User: The target is a carboxypeptidase regulatory-like domain-containing protein from Pirellulaceae.

Target sequence: MLAGCEEAKPGLKGVQGKVTVDGQPAPEGSQVSFNLVGGSYSFTTRTSATGEYSYLPPPQAPLEAGEYEVAVLPPPSQTTTDETGLSIEVKTKGAPKNYGKFSDPKSSGIKATLGGEVITLDIAVET

Starting nanobody, numbered sequentially: QVQLQESGGGLEQPGGSLRLSCATSGVSITLLDMGWYRQAPGKQRELVATFGINGRRYYADFVEGRFTISRDNAKNTVYLQMNGLRPEDTAVYYCHAIRSFYEYQVSVHYWGQGTQVTVSS

Predicted starting complex, target first:
Amino acid sequence: MLAGCEEAKPGLKGVQGKVTVDGQPAPEGSQVSFNLVGGSYSFTTRTSATGEYSYLPPPQAPLEAGEYEVAVLPPPSQTTTDETGLSIEVKTKGAPKNYGKFSDPKSSGIKATLGGEVITLDIAVET
Amino acid sequence: QVQLQESGGGLEQPGGSLRLSCATSGVSITLLDMGWYRQAPGKQRELVATFGINGRRYYADFVEGRFTISRDNAKNTVYLQMNGLRPEDTAVYYCHAIRSFYEYQVSVHYWGQGTQVTVSS
Repeated sequence: MLAGCEEAKPGLKGVQGKVTVDGQPAPEGSQVSFNLVGGSYSFTTRTSATGEYSYLPPPQAPLEAGEYEVAVLPPPSQTTTDETGLSIEVKTKGAPKNYGKFSDPKSSGIKATLGGEVITLDIAVET
Repeated sequence: QVQLQESGGGLEQPGGSLRLSCATSGVSITLLDMGWYRQAPGKQRELVATFGINGRRYYADFVEGRFTISRDNAKNTVYLQMNGLRPEDTAVYYCHAIRSFYEYQVSVHYWGQGTQVTVSS
């Protein structure tokens, strides 16, 4: 086998890309949510310091194939556990609550088909 | 695949009772934060009660002590016992589960299809 051949990794599923806000890399920890159309499944991942994100499904939670609507939220001020044991996000006073239409999957205009090979989806948020 | 199947909805009189069940398959409920949400026509979906992975329970203020969330780990099922039903409790009730994967910095959310609860006078 030639050492220089790049093979697609069979069975990999997911999505990766970059998020920008007004042309700049999204703040580290910005949330990118993928919401399955027809409604029973979603996942959320976070951007790196360079605005990049990736989601490769954990082995214990395989990706459901289908059409997704995507939303982007600013990073939370912090994540904490409430008295019910659920993780919650605590927003810093004065921080933006959301990015308008881009923070609602039904209004963002951002869609992806997932469940095949890993795709690249770059997202431009305008405020 | 993780699936949540609600049952136990129906028509009831004010002051009556229903028990909702959420049978869960594909993952142990001990790995999940679970909860019940409801949505009445024309309103946003709202949290009713949670049963956190650490065993803690939470109830929205409008519950006013009338509902009890519980789980049966052997049956992999979460329940919502609803007493003192009122017309304003009329809604579709959805089971919800969150599985967090801290190593991957992701969370995955699952929803059931919903079960209708109708309270009439």

Expert: All structures and binding effects here are computed rather than measured, and may be mistaken.

User: The binder's V108 rests against the target's Y41, while its D33 and G52 make no steady contact. Does the D33T+G52T+V108M variant bind more tightly than the starting design?

Expert: No, predicted binding is far weaker, and the complex has no reliable modelled arrangement. The longer methionine may fit poorly beside Y41, but the two threonines could also be responsible.

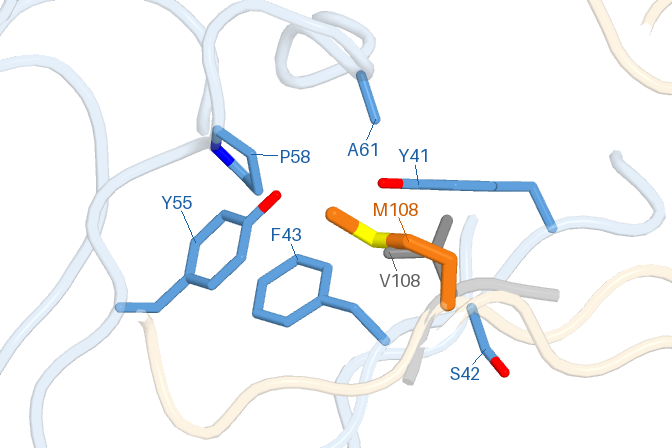
V108M near the target's Y41 and F43, with the old side chain gray, the new one orange and target residues blue. Dashes in these pictures mark polar contacts in a single prediction; the description keeps to bonds found in a majority of the models.

User: The binder's S107 forms a backbone-to-backbone hydrogen bond with the target's T44. If the binder carried D33L+G52S+S107T, would binding get stronger?

Expert: No, predicted binding stays about the same, so the starting design stands. L33 and S52 make no steady contact, and T107 keeps the bond, which needs no particular side-chain atom.

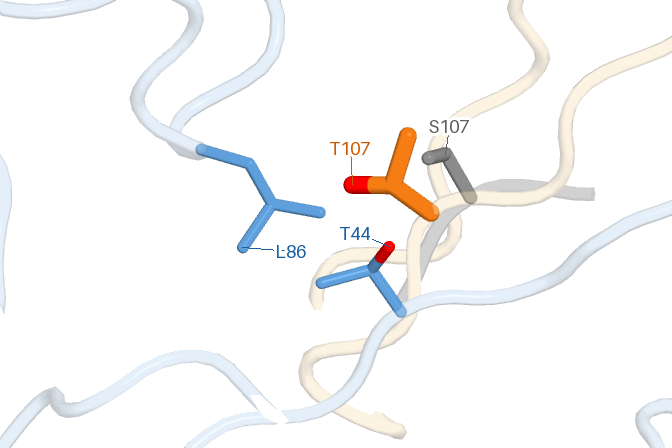
S107T with the target's T44 and L86.

User: V106, in the binder's CDR3 loop, lies against the target's Y55. Can I order V106T without worrying about losing binding?

Expert: Yes, binding should hold steady, though there is no gain to keep. T106 touches the target's T45 as well as Y55. Threonine has nearly valine's shape, which probably preserves the fit.

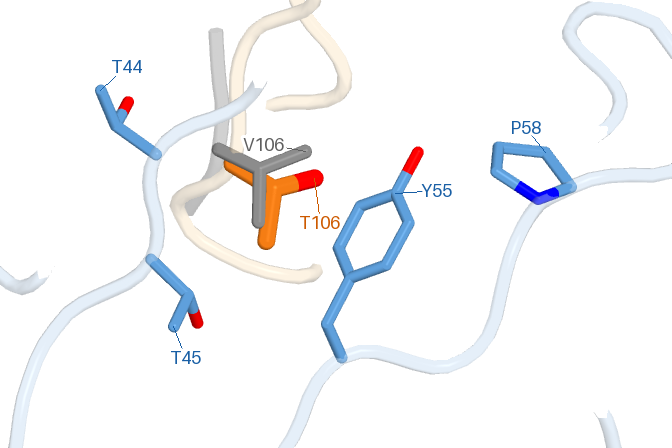
V106T beside the target's T45 and Y55.

User: The binder's Y58, in CDR2, has no steady contact. Should Y58T go into the affinity-maturation round?

Expert: It is optional, since predicted binding seems unaffected. T58 touches the target's T84, a contact that apparently adds little. The starting design remains the best so far.

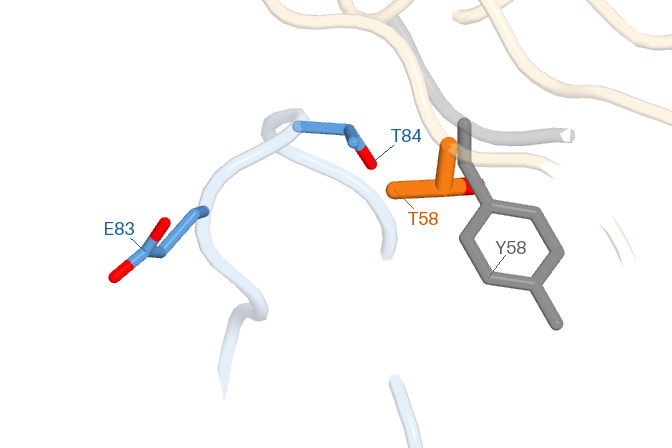
The binder's Y58T with the target's E83 and T84.

User: The binder's H109 pairs its backbone with the target's S42, next to V108 on the target's Y41. Would V108A+H109F hurt how the binder sticks?

Expert: Yes, it is predicted to hurt badly, leaving no trustworthy docked arrangement. Both variants that replace V108 fare this way, suggesting that valine's size suits this spot, although neither changes it alone.

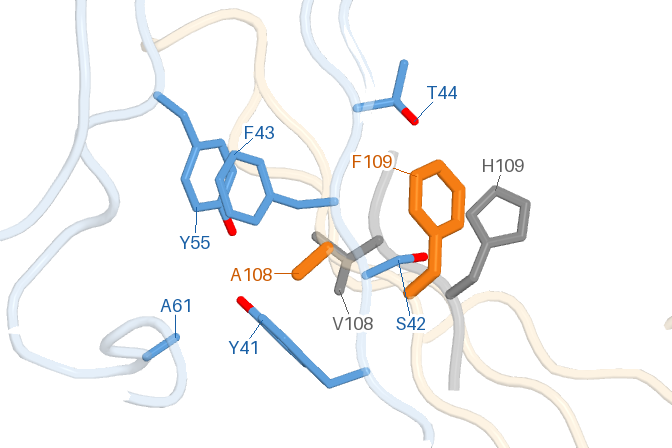
V108A+H109F near the target's Y41, S42 and F43.

User: The binder's Q105 only grazes the target's T44 and T45. Does Q105L bind more tightly?

Expert: No, predicted binding is essentially unchanged, and the replacement is not kept. L105 brushes the same residues and the target's R46, probably too lightly for a hydrophobic side chain to bury much surface.

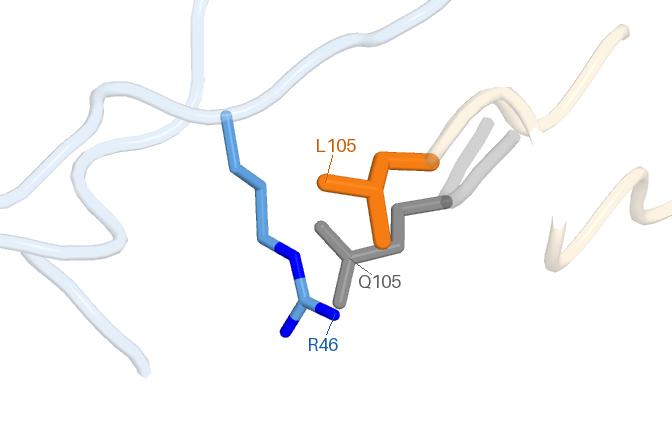
Q105L beside the target's R46.

User: In CDR3, R99 hydrogen-bonds to the backbone of the target's Q60, and F101 covers the target's P58, Q60 and A61. Would R99W+F101L strengthen binding?

Expert: Yes, predicted binding gets much stronger, making this the best design so far. W99 gives up the hydrogen bond and lies against Q60 and A61, while L101 touches P58. A broad ring may cover this target loop better than a flexible, charged arginine, with the smaller leucine leaving it room. Neither replacement can be credited separately.

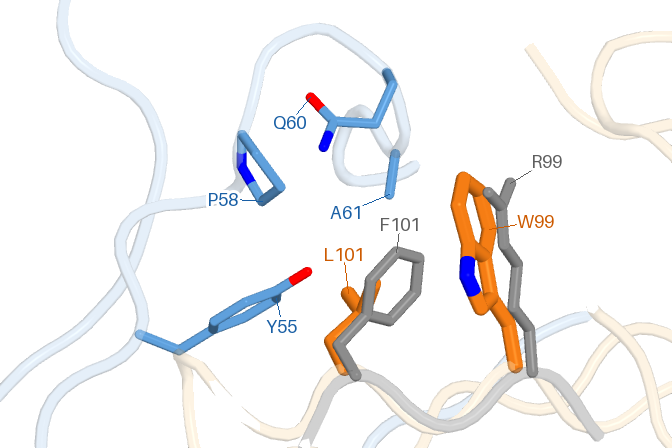
R99W+F101L with the target's P58, Q60 and A61.

User: In that design, the binder's Y104 contacts the target's Y55 and P58, and V106 contacts the target's T45 and Y55. Can I safely order Y104V+V106Q on top?

Expert: No, binding likely drops sharply, so both are left out. Q106 keeps its neighbours and adds a hydrogen bond to the backbone of the target's S54, but V104 has no steady contact. Valine may be too short to reach Y55 and P58, though burying a polar glutamine could also be costly.

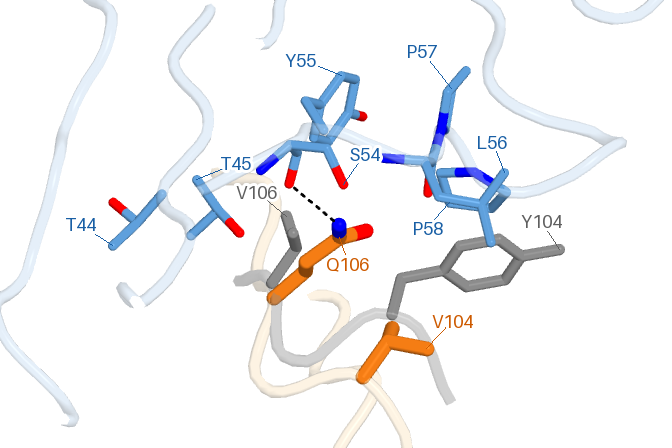
Y104V+V106Q near the target's T45, S54, Y55 and P58.

User: The binder's D33, in CDR1, now touches the target's L86, and its Y58 touches the target's E83 and T84. Should D33S+Y58V go into the maturation round?

Expert: It is optional, as predicted binding hardly moves, and the best design so far stays. Both smaller residues lose their contacts and the binder shifts position, suggesting that this patch contributes little.

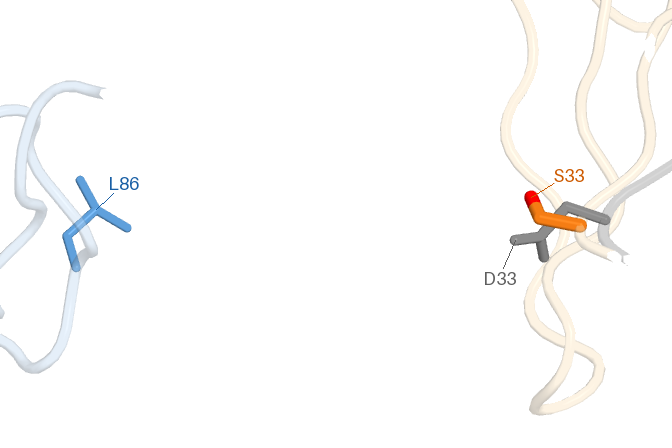
D33S with the target's L86.

User: The binder's I98 skims the target's L86, Q105 skims T44, T45 and R46, and V106 sits on T45 and Y55. Would I98K+Q105T+V106L hurt?

Expert: Yes, it is predicted to hurt, and none is kept. K98 grazes the target's T84, T105 keeps the same light contacts, and L106 meets the target's F43, Y55 and P58. The binder shifts, and its L101 loses P58. The larger leucine may displace its neighbour, but the other replacements could contribute.

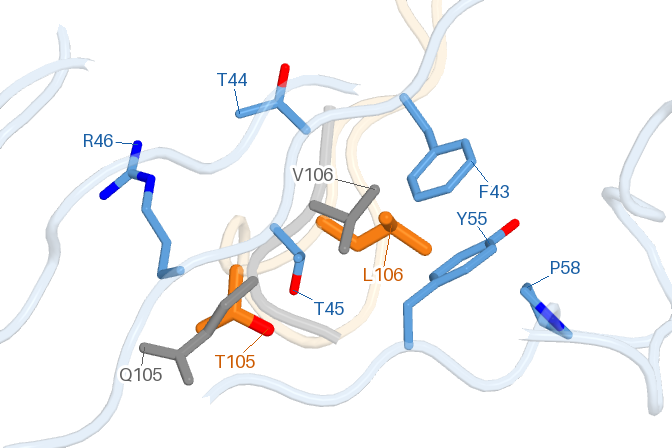
Q105T+V106L near the target's F43, T45, Y55 and P58.

User: Back at the binder's Y58, which touches the target's E83 and T84, does Y58W bind more tightly than the best design so far?

Expert: No, predicted binding is weaker, so tyrosine stays. W58 touches only T84. Losing E83 is an unconvincing explanation, since the variant with valine loses both contacts without penalty. Tryptophan's bulk may be awkward here.

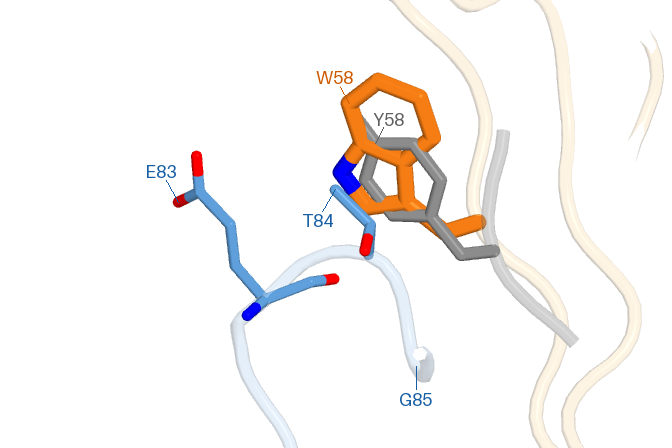
The binder's Y58W beside the target's E83, T84 and G85.

User: If the binder's Y104, which rests on the target's Y55 and P58, became methionine, would Y104M strengthen binding?

Expert: Yes, predicted binding gets stronger, and this becomes the best design so far. M104 keeps both contacts, and the binder's L101 now reaches Y55 too. Methionine is long enough to reach where valine does not, and its flexibility probably lets the hydrophobic side chains settle together better than a rigid ring does.

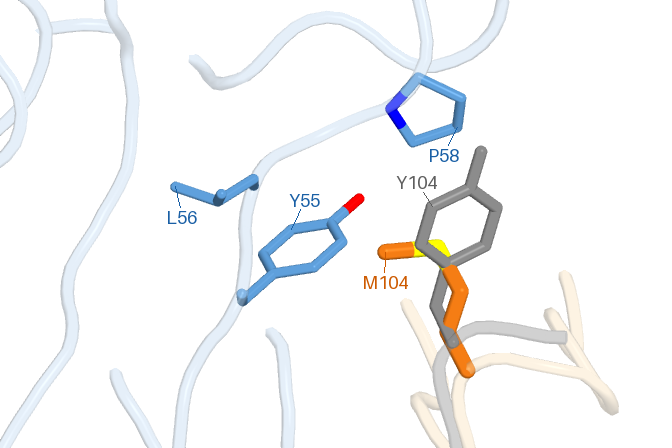
Y104M with the target's Y55, L56 and P58.

User: The binder's V106 touches the target's T45 and Y55, while S107 and H109 pair backbones with the target's T44 and S42. Can I order V106T+S107D+H109Y without losing binding?

Expert: Yes, binding should improve, and all three join the best design so far. T106 contacts the target's F43, T45 and Y55 and hydrogen-bonds to T45. D107 and Y109 keep the backbone pairing, and Y109 also leans on S42. The binder's Q105 gains backbone hydrogen bonds with the target's T45 and R46, so CDR3 seems to pair along more of the target strand. V106T alone made no predicted difference earlier, so the gain may depend on the other replacements or the remodelled loop.

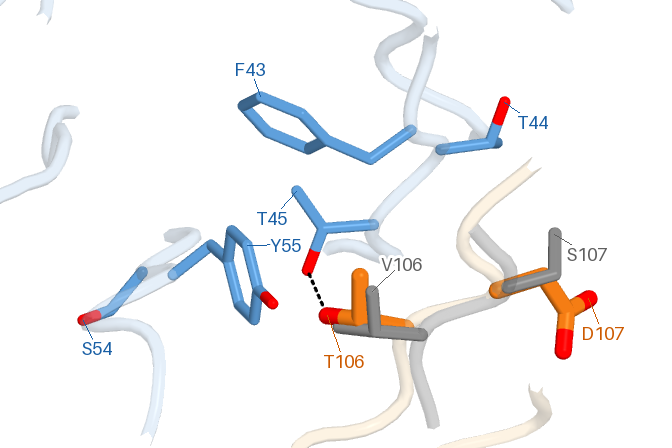
V106T+S107D near the target's F43, T44, T45 and Y55.

User: The binder's D107 and Y109 pair with the target's T44 and S42, and its Y110 rests on the target's Y41. Should D107H+Y109L+Y110V go into the maturation round?

Expert: No, it seems to undermine predicted binding severely, and it is set aside. No dependable arrangement emerges, so the new contacts are unknown. Removing two aromatic rings may strip packing that supports the paired strand, though H107 could also be at fault.

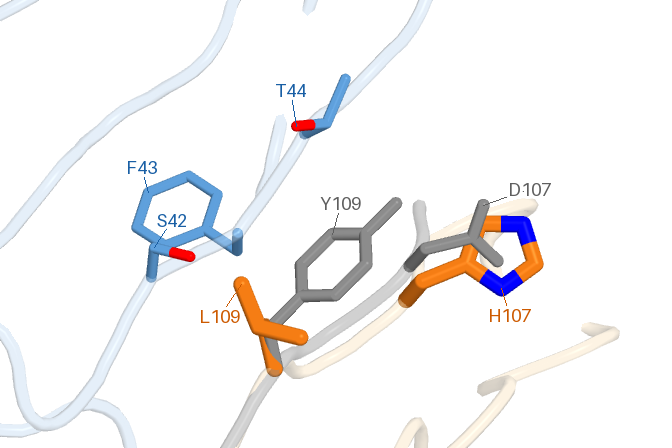
D107H+Y109L laid onto the earlier design's pose, with the target's S42, F43 and T44.

User: The binder's M104 touches the target's Y55, L56 and P58. T106 contacts F43, T45 and Y55 and bonds to T45, and D107 pairs with T44. Would M104Y+T106V+D107S hurt?

Expert: Yes, restoring these starting residues is predicted to hurt, so the best design so far stands. Y104 touches only P58. V106 keeps the packing but has no hydroxyl to bond with T45. S107 still pairs with T44, yet the binder's Q105 loses its bonds to T45 and R46. This suggests that the longer pairing depends on one or more of these positions, and that Y109 alone does not secure it.

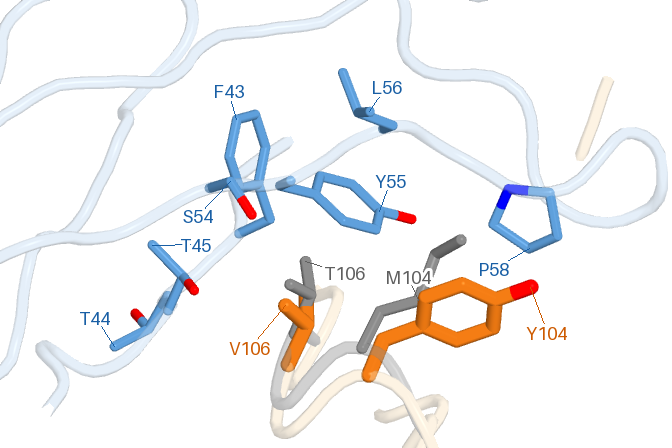
M104Y+T106V near the target's T45, Y55, L56 and P58.

User: Which design is best overall, and what does this target want from a binder?

Expert: The best carries R99W+F101L+Y104M+V106T+S107D+H109Y. It is predicted to bind far better than the start, with a confidently modelled interface.

Final sequence: QVQLQESGGGLEQPGGSLRLSCATSGVSITLLDMGWYRQAPGKQRELVATFGINGRRYYADFVEGRFTISRDNAKNTVYLQMNGLRPEDTAVYYCHAIWSLYEMQTDVYYWGQGTQVTVSS

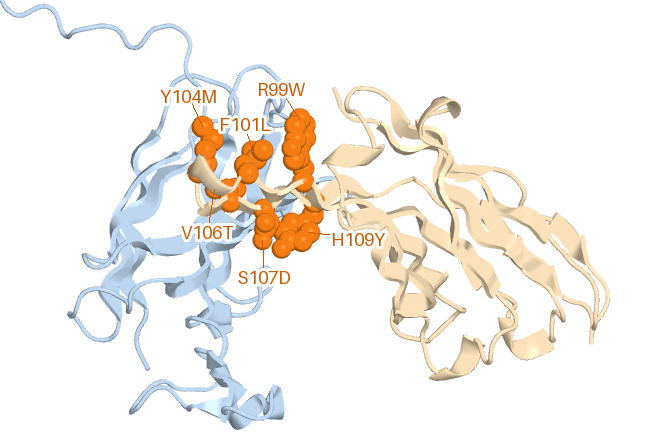
The whole final complex, with the target pale blue, the binder pale orange and side chains that differ from the start as orange spheres.

The predictions favor a CDR3 that runs alongside the target's S40 to R46, held by backbone hydrogen bonds from binder residues 105, 107, 109 and framework W111. Along that stretch they favor keeping V108 against the target's Y41 and F43, and Y110 against Y41. They also favor the combination of a small hydroxyl-bearing T106 by the target's T45, D107, and an aromatic Y109 over S42.

Beside the strand, they favor hydrophobic cover: a long, flexible M104 on the target's Y55, L56 and P58, and L101 on Y55 and P58, paired with a broad W99 on Q60 and A61.

They disfavor tryptophan at binder position 58 and, with less certainty because these changes come in groups, a short residue at 104, larger ones at 106, resizing V108, and removing the rings at 109 and 110. The replacements tried at binder positions 33 and 52 bring no predicted gain.